Biochemist: This site on a bacterial polysaccharide deacetylase is mostly loops, with greasy side chains scattered among charged ones. How does a binder cover the former without leaving the latter buried and unpaired?

The target is: MLGVLVACNFSAGTEIEPTSLPTATHTAEPATSTKLAKNTPAYVTFAINVHDIVHVSESGDTLLRLIDLFAKYGVRGDFYLTVPMTHLYAEQRPDVIERLRESDMTISYHVRPPDPLYVGFDQRLQGLDEATLAATILDYQTYRLDMATGDLLRNEPGGYKYVAGVFDRNPVVVSVPNARWRDAALPIFADLGARAAMIYHETGTDPDRPFEYQAGLLVRPSDFSVTRWPNPQSPDPTAEQFWWNMLNTPLAGEYNPSAYLQTRLHEWDEDRPPFVTVLIHENNYYRCAQTPFANIYWADGDKSRPLDPPYDLDTPDASQPRPPENQEAIWAAYEELVAYAAANLSVVTSEDLVALASDGK

The starting 83-residue minibinder is: MDLSNLSDEELILEVGKRLIAEHKAGASLQELAAKFFKALVTMERGVDSALEAFQKAREKLSPDDAKIFNAILNYAMDIVDSW

The two are predicted to dock like this:
Amino acid sequence: MLGVLVACNFSAGTEIEPTSLPTATHTAEPATSTKLAKNTPAYVTFAINVHDIVHVSESGDTLLRLIDLFAKYGVRGDFYLTVPMTHLYAEQRPDVIERLRESDMTISYHVRPPDPLYVGFDQRLQGLDEATLAATILDYQTYRLDMATGDLLRNEPGGYKYVAGVFDRNPVVVSVPNARWRDAALPIFADLGARAAMIYHETGTDPDRPFEYQAGLLVRPSDFSVTRWPNPQSPDPTAEQFWWNMLNTPLAGEYNPSAYLQTRLHEWDEDRPPFVTVLIHENNYYRCAQTPFANIYWADGDKSRPLDPPYDLDTPDASQPRPPENQEAIWAAYEELVAYAAANLSVVTSEDLVALASDGK
Amino acid sequence: MDLSNLSDEELILEVGKRLIAEHKAGASLQELAAKFFKALVTMERGVDSALEAFQKAREKLSPDDAKIFNAILNYAMDIVDSW
Repeated sequence: MLGVLVACNFSAGTEIEPTSLPTATHTAEPATSTKLAKNTPAYVTFAINVHDIVHVSESGDTLLRLIDLFAKYGVRGDFYLTVPMTHLYAEQRPDVIERLRESDMTISYHVRPPDPLYVGFDQRLQGLDEATLAATILDYQTYRLDMATGDLLRNEPGGYKYVAGVFDRNPVVVSVPNARWRDAALPIFADLGARAAMIYHETGTDPDRPFEYQAGLLVRPSDFSVTRWPNPQSPDPTAEQFWWNMLNTPLAGEYNPSAYLQTRLHEWDEDRPPFVTVLIHENNYYRCAQTPFANIYWADGDKSRPLDPPYDLDTPDASQPRPPENQEAIWAAYEELVAYAAANLSVVTSEDLVALASDGK
Repeated sequence: MDLSNLSDEELILEVGKRLIAEHKAGASLQELAAKFFKALVTMERGVDSALEAFQKAREKLSPDDAKIFNAILNYAMDIVDSW
């Protein structure tokens, strides 16, 4: 197995950190505590980040396959749409829009470049007073961002309101990747109809108070994730890799995403069921790249060097497609996760978690 | 060194030198990115507000050291942005 699965530029110190690492230490506004029954099965959310504006056709095919896969096992997925991806689906893959609208899948919302709430693109928020900042953030969630100028097209819908309008439902979860603007943005998203926020935790969800609120939004509970785990191919004992890149290494017994999930469940040592997140990006089925749009928004894909508009949306992704057999191996490993969770655990979306938190008041 | 009196650029440079030394001693980029992210939170800064200071600090590093620190920043941004 000597490096035979090194495809996708993953194996050479380019490991990506777990998405569940804490972002900030400040907790939401705790008003009540909720206790869950000790012997309730674990809650598992299948989170899908949808952001591949470069490979719209494959992205769309992947979403349709995911909807079918979740339906096969009688469970629901949690789809985090971005504004640029929603525009591209509406223009090029309206079948994906229709299938999501007709489904009972949960729609959530991710901010991506060049929205100023995304890290590295916030120049237009700098120096604004509180009222102007709030109005400006709301404008970016209302009007279409022009990729040629970075200005808002005030006669065209954009932001959160655009995604909500396209799917005829308010996206449940919002995330504000740039922590600097989170306190200003979350109340605006709450007023727009969001019900939950994704906040990184330093210490995980409180064992006694799993449901916390910030700006009226449920802080989405997550005790651990199936995202990254130890890389046995690395000489560094602390090295990890994304689970979908495990196909560059033979999957054997306990060393696969379903076995990893079961190991982490066995290790769980609190008086309540854990909240588990299984995370993947839609492009991970057909490419290794974490950020397929990196060369559009950063000089040489270097996130320390954000570009100014105009953005060339035809800029190719530098990554390579996965061979078809590796794509099918990822699908098989993901299906094993879904099948296990459907049979043994409580598969939920963020919409279910919002309802659960409300009932526990 | 008394870190309480440093500018943002000076503080990020000192953090960067320490993380680079840890990497050369065998620590993974993943671990170091998590430490860098926690340092930014402790400074009460978003990654954006630290980015200018990072760019200035990077200019004071050797090209090889700058590459290591750049990788650490990119992994830290991936931690923030994976969700």

Structural biologist: We can compare each mutant with the parent sequence, meaning the best design so far. All the structures and binding effects come from computation rather than measurement.

Biochemist: Binder R45, in a loop, and Y75, in helix 4, have no steady target contact. Does R45E/Y75L compromise recognition?

Structural biologist: No, predicted recognition improves, and this becomes the parent sequence. The binder shifts and its V80 leaves target P177, but neither new residue makes steady contact, so the gain is unexplained.

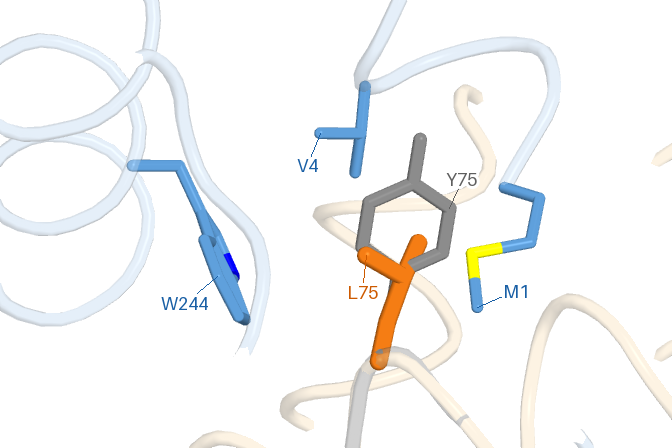
Y75L near target M1, V4 and W244, with the old binder overlaid on the new pose, the old side chain gray, the new orange and target residues blue. The close-ups each come from a single predicted structure, whose polar contacts are dashed; a bond that most other predictions lack is treated as absent in the text.

Biochemist: Binder A34 in helix 2 has no steady contact, while L73 in helix 4 rests against target S304. Is A34P/L73S stronger or weaker?

Structural biologist: Far weaker in the prediction, with no reliable placement on the target. Proline may disrupt the helix and serine may sacrifice packing, but their effects cannot be separated.

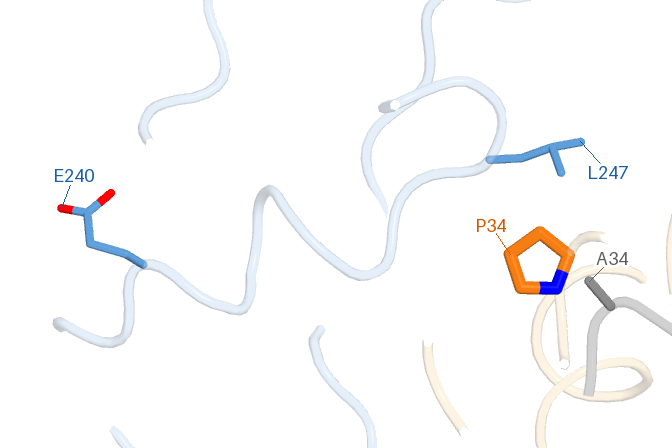
A34P near target E240 and L247.

Biochemist: Binder S49 in helix 3 also lacks a steady partner. True or false: S49G costs some binding.

Structural biologist: False; predicted binding is retained. The pose moves, glycine finds no partner either, and the parent sequence stays.

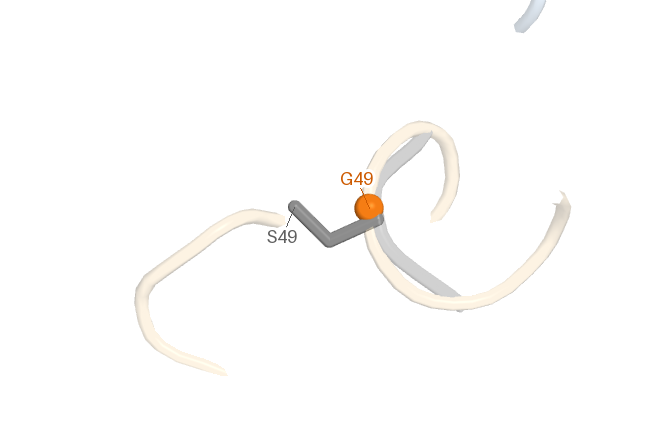
S49G, with the old binder overlaid on the new pose and no target residue close enough to draw.

Biochemist: Binder D48 in helix 3 touches target V119 and hydrogen-bonds to N178, near the like-charged D122. Binder D81 in helix 4 hydrogen-bonds to target Y118 and T291, makes backbone hydrogen bonds with R112 and H281, and pairs with K303. D48I/D81Y would impair recognition: true?

Structural biologist: True, predicted recognition is severely impaired, and no convincing complex forms. Losing the polar network around D81 is a plausible cause, though D48I may contribute.

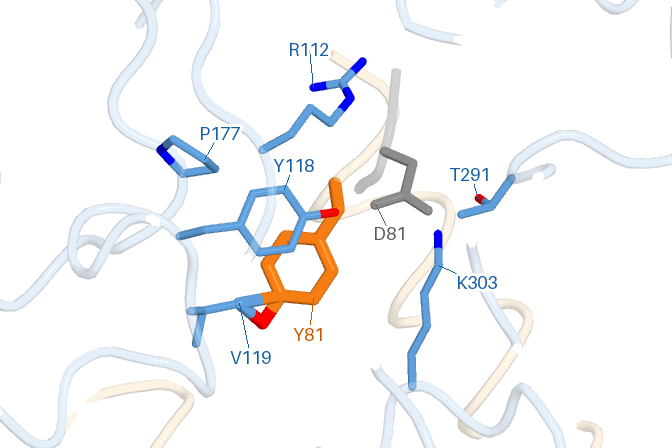
D81Y among target R112, Y118, V119, P177, T291 and K303.

Biochemist: Binder K38 in helix 2 makes no lasting contact. Is K38E an upgrade over the parent sequence?

Structural biologist: No, it is probably a downgrade in predicted binding. E38 only grazes target F242, and binder V80 shifts against target Y118. Neither change clearly explains a loss.

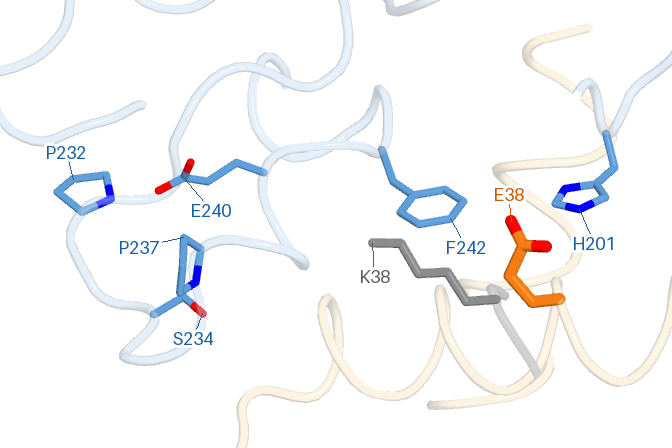
K38E near target H201, E240 and F242.

Biochemist: Binder V41 in helix 2 has no steady partner, whereas D78 in helix 4 forms a salt bridge with target K303. Does V41F/D78Q compromise recognition?

Structural biologist: Yes, predicted recognition is badly compromised, leaving no trustworthy pose. Glutamine cannot supply the bridge's charge, and phenylalanine may crowd its neighbours; either could be responsible.

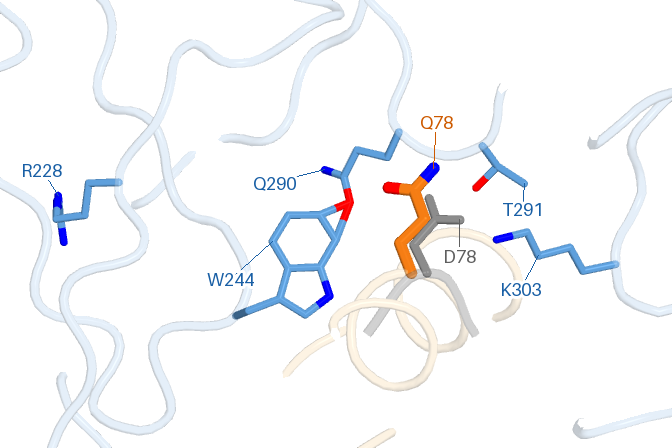
D78Q near target Q290, T291 and K303.

Biochemist: The binder's terminal W83 lies against target M198 and Y200, with a backbone hydrogen bond to H110. Which word suits W83F, stronger or weaker?

Structural biologist: Stronger, as modelled, and it is carried forward. F83 keeps target M198 and moves its backbone bond to S175, while binder D81 gains a salt bridge with target R112. The smaller ring may let this end settle better.

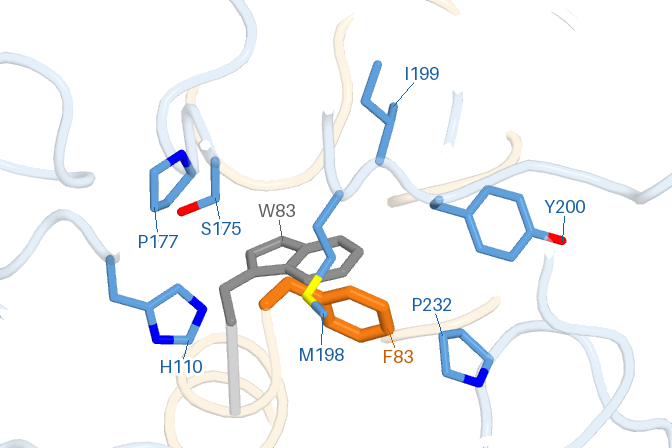
W83F among target H110, S175, M198, I199 and Y200.

Biochemist: Binder Q30 in helix 2 touches target W243, and binder L75 has no steady contact. True or false: Q30M/L75I loses binding.

Structural biologist: False; computed binding holds, and the parent sequence is unchanged. M30 meets target F242 and W244, while binder I75 remains unengaged. The D81 bridge to target R112 disappears, perhaps offsetting the new packing.

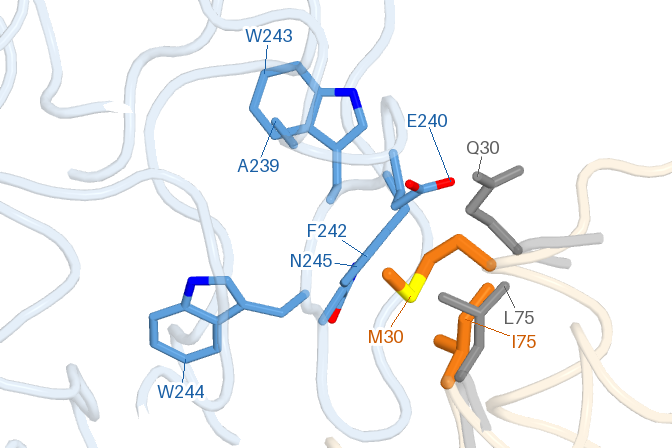
Q30M/L75I near target F242, W243 and W244.

Biochemist: Binder M77 in helix 4 nestles against target V119 and K303. Suppose I say M77E impairs recognition. True?

Structural biologist: True, and the predicted loss is large, with no dependable pose. Despite the nearby lysine, a carboxylate is probably costly to strip of water where methionine makes nonpolar contact.

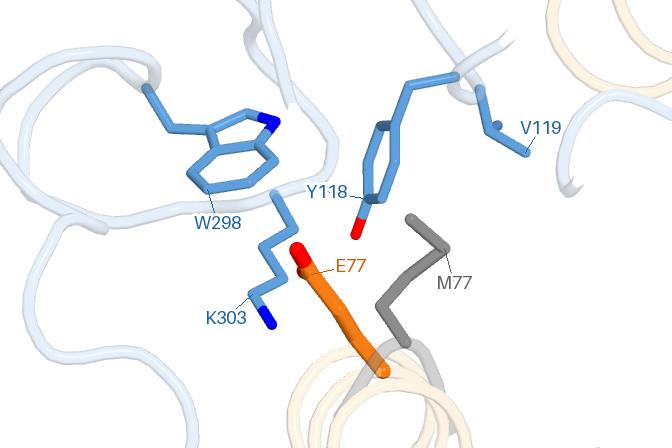
M77E overlaid on the earlier design's pose, beside target Y118, V119, W298 and K303.

Biochemist: In binder helix 3, S49 now brushes target R180, and R58 hydrogen-bonds to target S304. Is S49G/R58N an upgrade?

Structural biologist: Yes, a predicted upgrade, and both replacements are kept. G49 still brushes R180, and N58 has no steady contact. As the pose shifts, binder E45 pairs with target R180 and binder D81 loses its bridge to target R112. Since S49G alone is neutral in an earlier parent sequence, R58N seems the likelier contributor, perhaps through that shift.

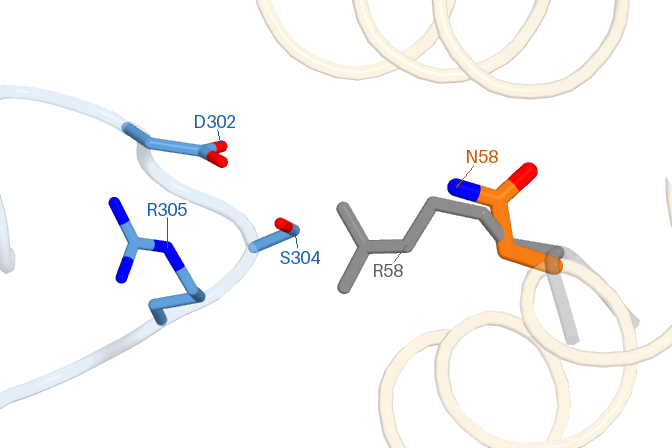
R58N near target D302, S304 and R305.

Biochemist: Binder D78 now touches target Q290, hydrogen-bonds to T291 and bridges to K303. Does D78H compromise recognition?

Structural biologist: Yes, modelled recognition suffers. H78 keeps the Q290 and T291 contacts but offers K303 only a hydrogen bond. That suggests the negative charge matters, consistent with V41F/D78Q.

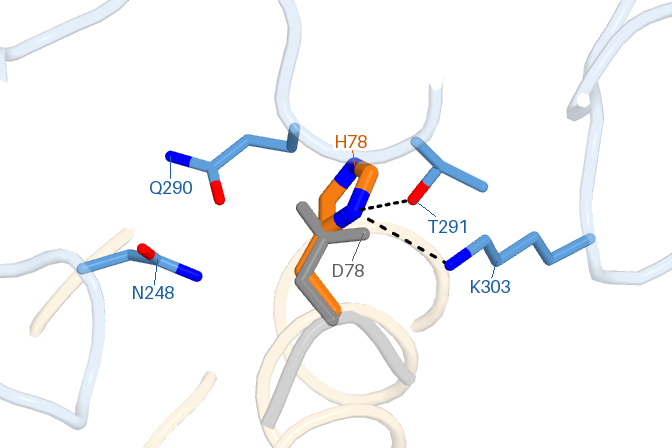
D78H beside target N248, Q290, T291 and K303.

Biochemist: Binder L73 still rests on target S304. Stronger or weaker with L73W?

Structural biologist: Stronger by prediction, giving a new parent sequence. W73 retains S304 and adds a hydrogen bond to the backbone of target K303, although binder M77 leaves target V119. Tryptophan probably suits this loop by combining a broad face with a hydrogen-bond donor.

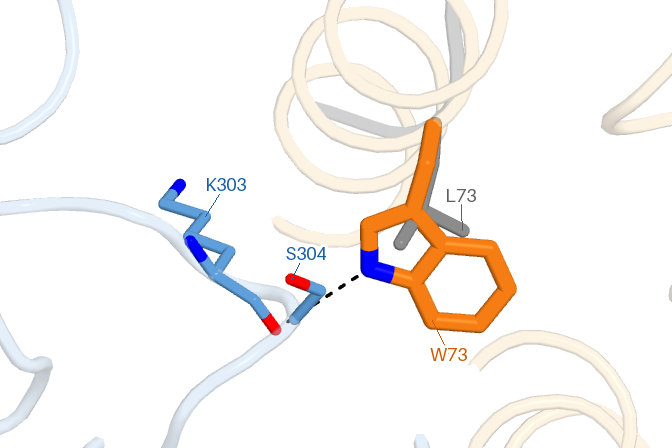
L73W beside target K303 and S304, with the old binder overlaid on the new pose.

Biochemist: Binder E22 in helix 1 has no stable contact. True or false: E22I costs binding.

Structural biologist: False; expected binding is about equal. The pose shifts, but I22 is likewise unengaged, and the replacement is not kept.

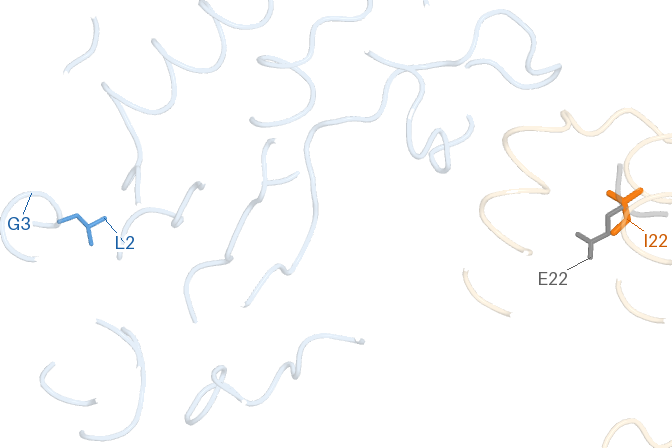
E22I near target L2 and G3.

Biochemist: Binder D48 touches target V119 and N178 and hydrogen-bonds to the G120 backbone, still near D122. Binder F54, also in helix 3, leans on target S304. Is it true that D48Y/F54L would impair recognition?

Structural biologist: True, predicted recognition declines. Y48 merely skims N178 and L54 hardly reaches S304, although binder M77 gains packing with target Y118 and V119. The lost contacts apparently outweigh any relief of charge repulsion, but neither replacement is isolated.

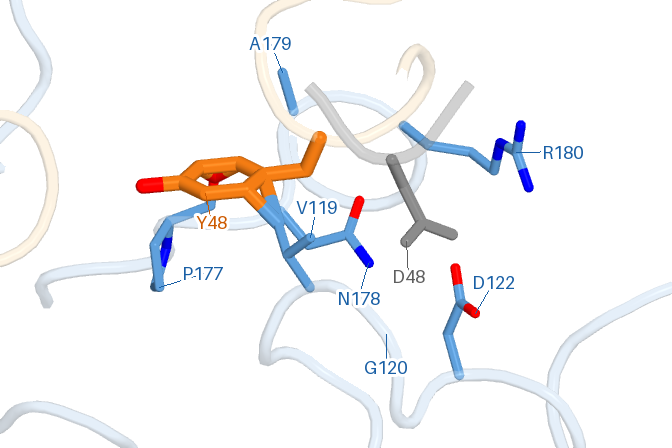
D48Y among target V119, G120, D122 and N178.

Biochemist: Which design comes out best overall?

Structural biologist: The one carrying R45E/S49G/R58N/L73W/Y75L/W83F, which has a confidently modelled interface and is predicted to bind far better than the start.

Its sequence is: MDLSNLSDEELILEVGKRLIAEHKAGASLQELAAKFFKALVTMEEGVDGALEAFQKANEKLSPDDAKIFNAIWNLAMDIVDSF

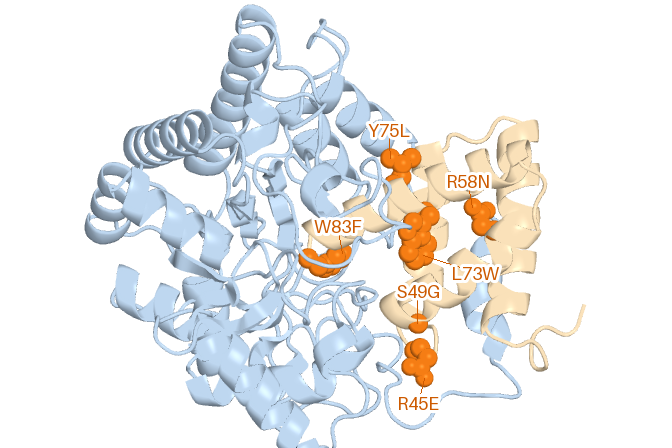
The whole final complex, with the target pale blue, the binder pale orange and side chains that differ from the start as orange spheres.

Biochemist: What does this target want from a binder?

Structural biologist: The predictions favor an interface built around binder helix 4. Aspartates at 78 and 81 pair with target K303, and D81 also engages target R112, Y118 and T291. They favor a nonpolar methionine at binder position 77, tryptophan at 73 against target K303 and S304, and phenylalanine at 83 against target M198, I199 and Y200. Binder D48 and F54 add support from helix 3, and E45 pairs with target R180.

They disfavor putting an acid at 77 or removing the charge at 78. With less certainty, because the replacements come in pairs, they also disfavor proline within helix 2, smaller side chains at 54 or 73, and bulky hydrophobic replacements at 41, 48 or 81.